# A minibinder along a strand of an Aeromonas domain

A phenylalanine projected from one strand of the target, an organic solvent tolerance-like N-terminal domain-containing protein from Aeromonas. The starting design, a 74-residue minibinder, paired its fourth strand with that strand and rested its helix on the ring. All structures and binding effects here were computed, not measured.

Target: MFEFTVNKAALLSLSLLFTSSAMAMEISADKSKTVQEFTGNVILKVNDNESVTVFADSVRKSQDGMEYYGKVTLSAEKFNAEADKIKSATDGHGTTTFTTDKLTLISK

Starting binder: MYFEAEIDGEIVTIDIEEDDNDPDGFYYVVLSLKKRYGLSWINGKGMSEEEIIEEAKKLAKEMVEFIKKEEENQ

Predicted starting complex, target first:
Amino acid sequence: MFEFTVNKAALLSLSLLFTSSAMAMEISADKSKTVQEFTGNVILKVNDNESVTVFADSVRKSQDGMEYYGKVTLSAEKFNAEADKIKSATDGHGTTTFTTDKLTLISK
Amino acid sequence: MYFEAEIDGEIVTIDIEEDDNDPDGFYYVVLSLKKRYGLSWINGKGMSEEEIIEEAKKLAKEMVEFIKKEEENQ
Repeated sequence: MFEFTVNKAALLSLSLLFTSSAMAMEISADKSKTVQEFTGNVILKVNDNESVTVFADSVRKSQDGMEYYGKVTLSAEKFNAEADKIKSATDGHGTTTFTTDKLTLISK
Repeated sequence: MYFEAEIDGEIVTIDIEEDDNDPDGFYYVVLSLKKRYGLSWINGKGMSEEEIIEEAKKLAKEMVEFIKKEEENQ
């Protein structure tokens, strides 16, 4: 692993190996996951070459797509996303857009 | 296509429907387990019916695993 040093990312990284670098603290753990929360007119776009499964308590078809209610989870290969309600719309040929007020994204 | 599959002790209802709005061979998969729904799609281009069914069963297994994990975290 190597990058030119003119890039800030190159200043940080190094191969390494499963190593951890501690500038102010050191953490050791068996598992790690990243959780991000997005609020306010959240838009998630997914191409149909990415597999996404939507789990929900109920689903209602709307004029422009689907509305999902209750413990809504988007399950994909590299992430899960959670919300109380999500609307989806598909353009019919390759892109599904999910919209919601608040979305929690969890890396796998 | 509509059938049930037993996966890890759970009965999952699997409904596979052709997507009328996408002529390129996509199928919608609707999964039902314990009053929850899972929705996904399969790119069926070049796939036999048997291959589409097996892909849907993989999605159903993912649903079973998801539901069991939810129950563990409650």

Each candidate made one change to the working design, the best binder up to that point.

## The paired strand and its surroundings

Y37->M replaced a tyrosine that was hydrogen-bonded, backbone to backbone, to target A56. Taken alone, it was predicted to make binding far tighter, and it entered the working design. Methionine kept the bond and added packing against target S58 and V59, suggesting that a flexible chain fitted where the ring could not. Binder D19 and D22 also picked up target T90 and G92.

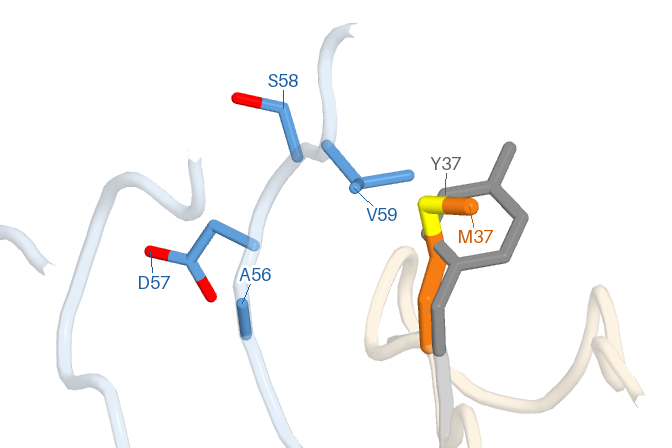
Y37->M, with the old side chain gray, the new one orange, and target A56, D57, S58 and V59 blue. These views use one predicted model apiece and draw its polar contacts as dashes; some don't hold up in repeat predictions, and the text doesn't count them.

E17->P altered a second-strand glutamate with no steady target contact. Predicted engagement faded. Proline found no partner either, and the binder lost contacts with target T90 and G92, perhaps because the strand's geometry shifted.

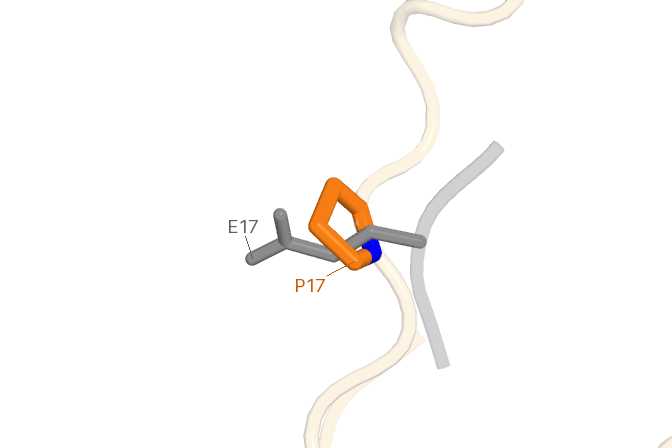
E17->P, with the old binder laid onto the new pose and no target residue near enough to draw.

K34->D reversed the charge of a loop lysine that had no regular partner on the target. With it, the modelled hold loosened greatly. No reliable complex emerged, and the contacts did not explain why.

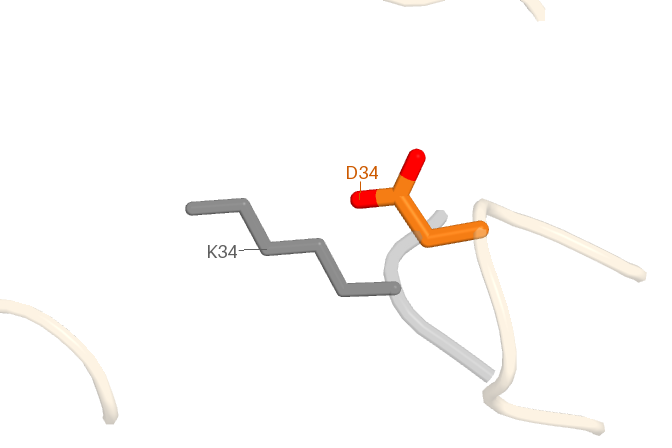
K34->D, with no target residue close enough to show.

I42->M exchanged a fourth-strand isoleucine that only grazed target S51. It was predicted to leave a far poorer binder. Methionine made no lasting contact, and those with target T90 and G92 disappeared. Isoleucine's beta-branching suits strands and may have braced this one.

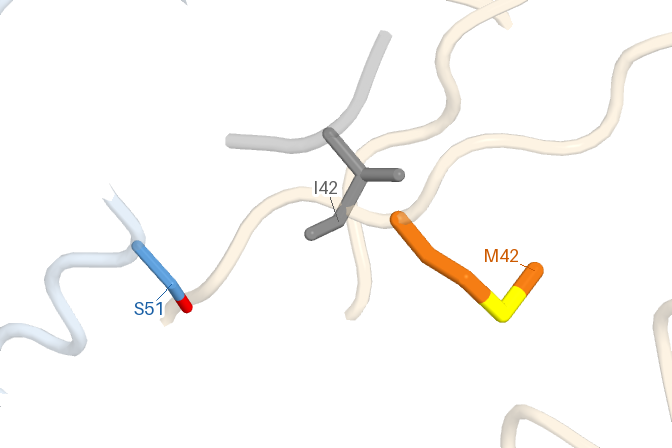
I42->M beside target S51.

## The acidic loop and the strand's polar side chains

D19->Y removed a loop aspartate hydrogen-bonded to target T90. In the model, it seemed to strongly disfavor complex formation. The binder could not be placed with confidence; possibly the loop had no room for a ring.

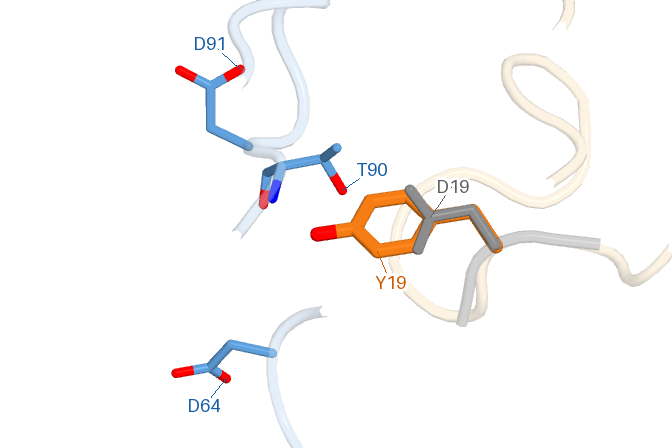
D19->Y laid onto the earlier pose, with target D64, T90 and D91.

S40->Y enlarged a serine that lay against target T53 and bonded to the backbone of target V52. My read of the prediction was a large loss in affinity. No dependable arrangement was found, probably because tyrosine crowded the paired strands.

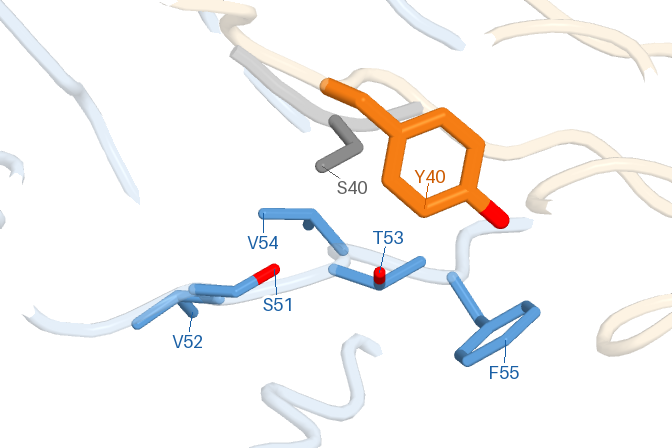
S40->Y laid onto the earlier pose, along target S51 to F55.

E17->S shortened the second-strand glutamate, which lacked a steady target partner. This candidate was expected to bind far less tightly, and its docking was uncertain. Since proline had also fared poorly, glutamate itself may have mattered, perhaps through its charge, though no direct contact showed this.

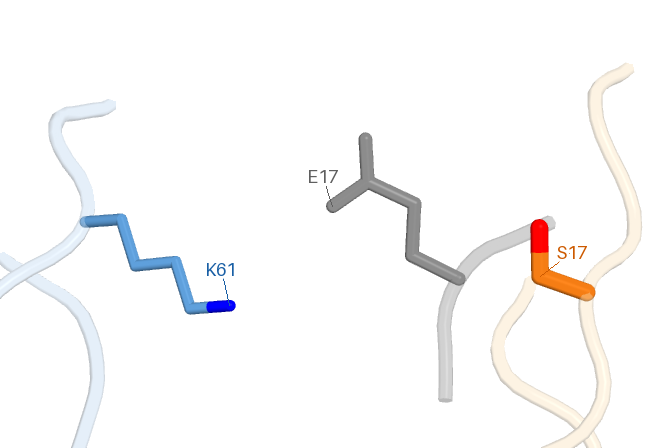
E17->S near target K61.

R36->G stripped away an arginine that formed a salt bridge with target D57, lay against target F55, A56 and K71, and bonded to the target backbone at G70 and K71. Computed engagement fell sharply, leaving no convincing complex. Glycine presumably sacrificed the side chain's interactions while making the strand floppier.

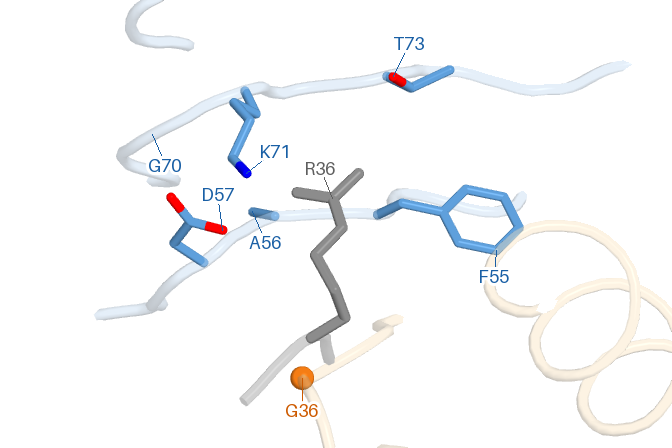
R36->G with target F55, A56, D57, G70 and K71.

N21->D put a charge on a loop residue that bonded to the backbone of target Q63 and touched target D64. With aspartate present, the predicted hold loosened. Both contacts went, plausibly because the carboxylate could not donate a hydrogen bond and was repelled by target D64.

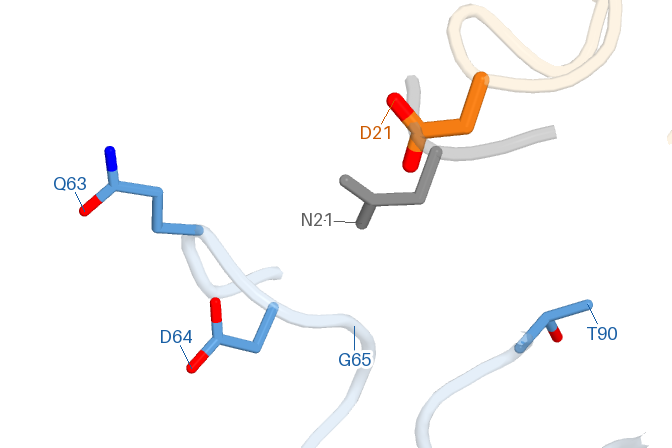
N21->D with target Q63, D64, G65 and T90.

D20->W replaced the loop aspartate that formed a salt bridge with target K61. Against the working design, the prediction was a much poorer binder. Tryptophan spread over target K61, D64, G65 and M66, while binder D19 lost its bond to target T90. The added surface apparently could not repay the lost polar pairings.

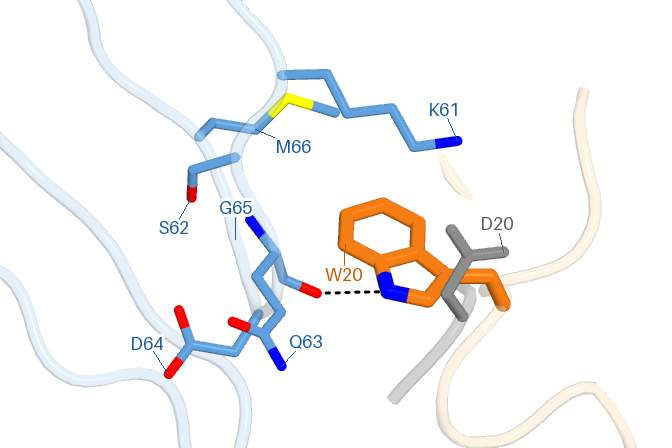
D20->W against target K61 to M66.

## The helix and the middle of the strand

M63->L changed a helix methionine resting on target T53 and F55, the projecting phenylalanine. The calculation suggested that complex formation was heavily disfavored, and it gave no trustworthy placement. Leucine is also hydrophobic, so methionine's reach and flexibility probably counted.

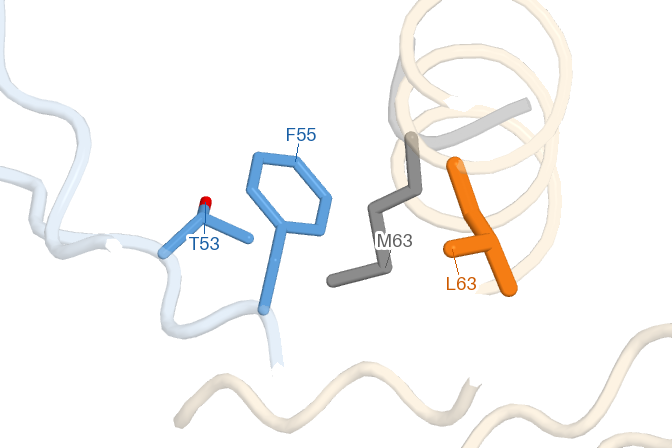
M63->L with target T53 and F55.

R36->Y put a ring in place of the arginine that bridged to target D57 and bonded to target G70 and K71. I read the model as showing a steep loss in affinity. The binding mode was unresolved; bulk alone seemed no substitute for a positive group with several hydrogen-bond donors.

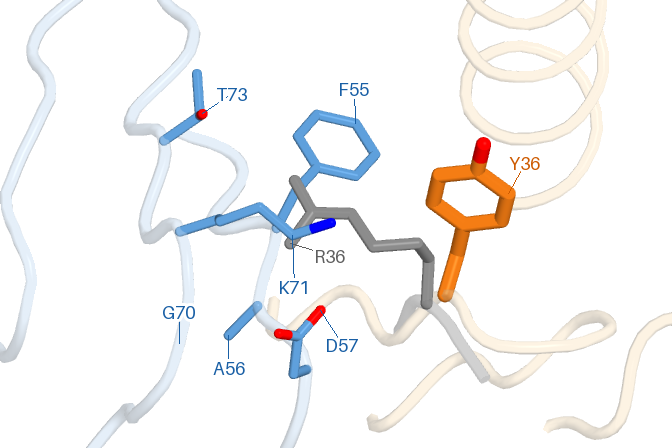
R36->Y laid onto the earlier pose, with target F55, D57, G70 and K71.

L39->V trimmed a leucine that paired with the backbone of target V54 and leaned on target Y68. The candidate was predicted to bind more tightly and became the working design. Valine kept both contacts and added target V59, and binder S40 gained a bond to target T53. Contacts with target T90 and a bond to target D48 were lost, but the compact, strand-favoring residue may have seated the sheet better.

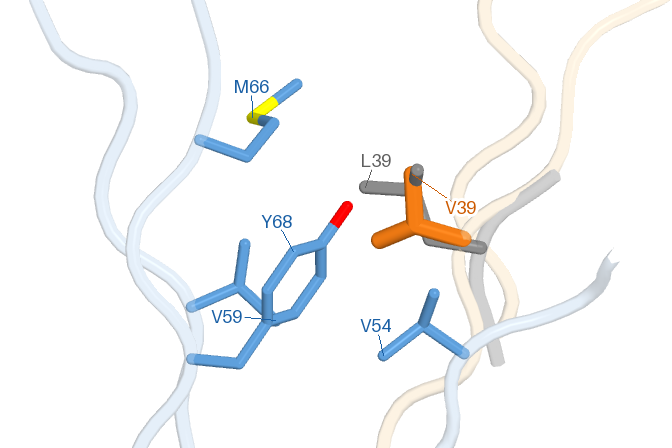
L39->V among target V54, V59, M66 and Y68.

M63->T shortened the helix methionine lying on target F55. The modelled grip slackened markedly. Threonine still touched the ring, but binder S40 lost its bond to target V52 and its packing on target T53. As with leucine, a shorter, branched residue may have altered how helix and strand sat on the target.

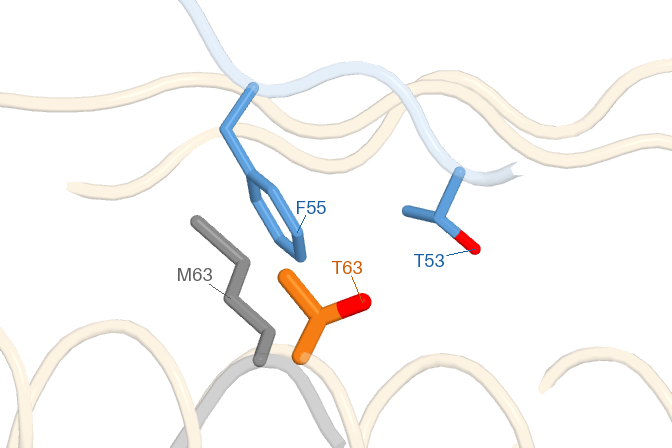
M63->T beside target T53 and F55.

## The target's glycine loop and charged patch

D22->L replaced a loop aspartate that by then had no steady target contact. It seemed to favor the computed complex and was carried forward. Leucine only brushed target T90 and G92, but binder N21 formed a backbone bond with target G92, binder P23 settled against that glycine, and binder D19 formed a salt bridge with target K61. The benefit probably came through repositioning the loop.

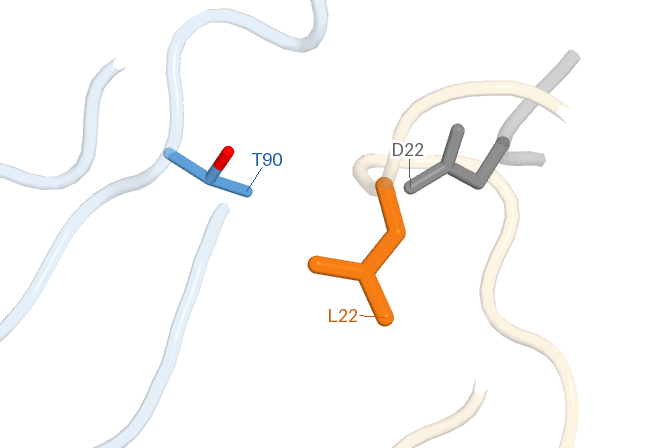
D22->L near target T90.

L22->Q swapped that lightly touching leucine for an amide. My reading was a probable loss in predicted affinity. Glutamine lay against target T90 and G94 and bonded to the target backbone from G92 to G94, yet binder D19 lost its salt bridge. The new bonds may not have covered the cost of taking polar groups out of water.

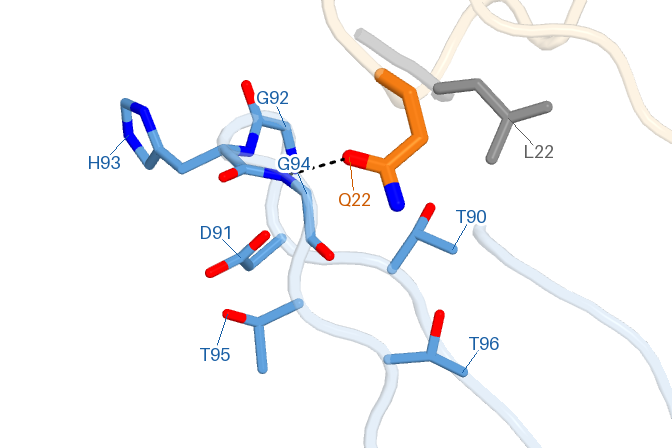
L22->Q along target T90 to T96.

R36->D reversed the charge of the arginine paired with target D57. Binding was predicted to be far weaker, with no credible docking. Repulsion from target D57 was plausible, although glycine and tyrosine suggested that losing arginine was damaging enough.

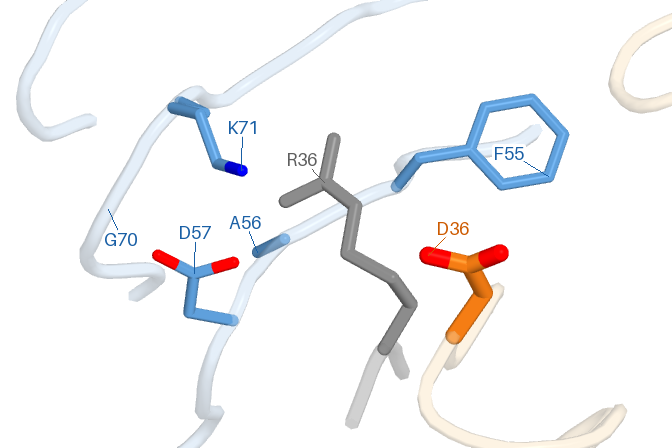
R36->D with target F55, A56, D57, G70 and K71.

L22->G removed the side chain that skimmed target T90 and G92. Predicted engagement stayed about level, and the working design kept leucine. Glycine lightly met target T90, D91 and G92; nearby, the binder traded the D19 salt bridge and its N21 bond to target G92 for contacts with target T90 and G94. Lacking a polar side chain here may have mattered more than leucine's bulk.

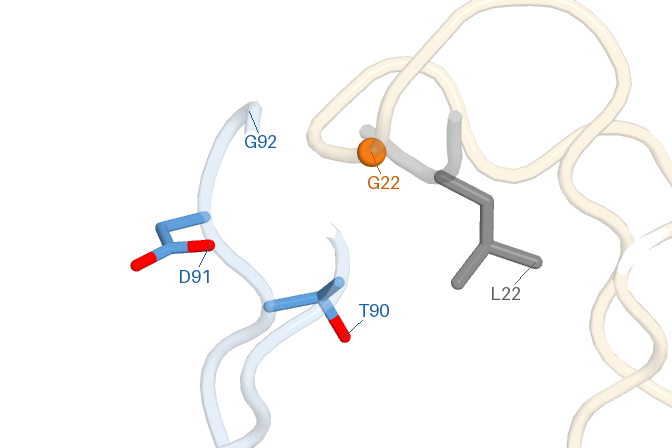
L22->G with target T90, D91 and G92.

## The whole interface

The best design carried Y37->M/L39->V/D22->L. It was predicted to bind far better than the start, and its interface was modelled with confidence.

Final binder: MYFEAEIDGEIVTIDIEEDDNLPDGFYYVVLSLKKRMGVSWINGKGMSEEEIIEEAKKLAKEMVEFIKKEEENQ

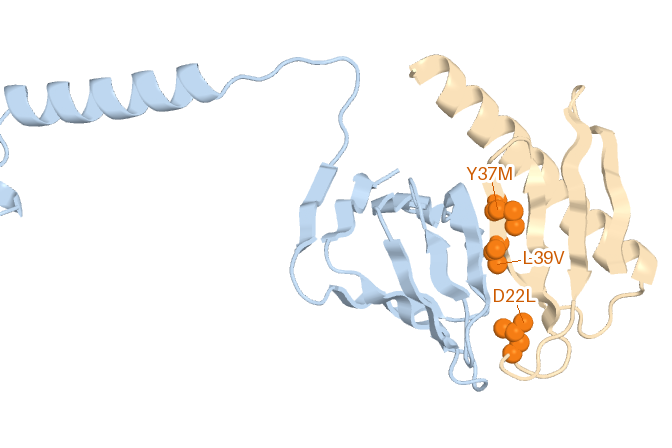
The final complex, with the target pale blue, the binder pale orange, and side chains differing from the start as orange spheres.

The predictions favored a binder strand paired with target V54 and A56, carrying methionine at 37 and valine at 39 against target V59. They also favored arginine at binder position 36, facing target D57, and a small serine at 40. Binder M63 and F66 covered target F55, while binder W41 lay among target V46, V52, T96 and F98, though neither of those binder aromatics was varied.

In the binder's loop, the preference was for aspartates at 19 and 20 near target K61, asparagine at 21, and leucine or glycine at 22. The models argued against large rings at binder positions 19, 20, 36 and 40, and against shorter, branched residues at 63. They also favored keeping binder E17, K34 and I42, despite how little those residues touched the target.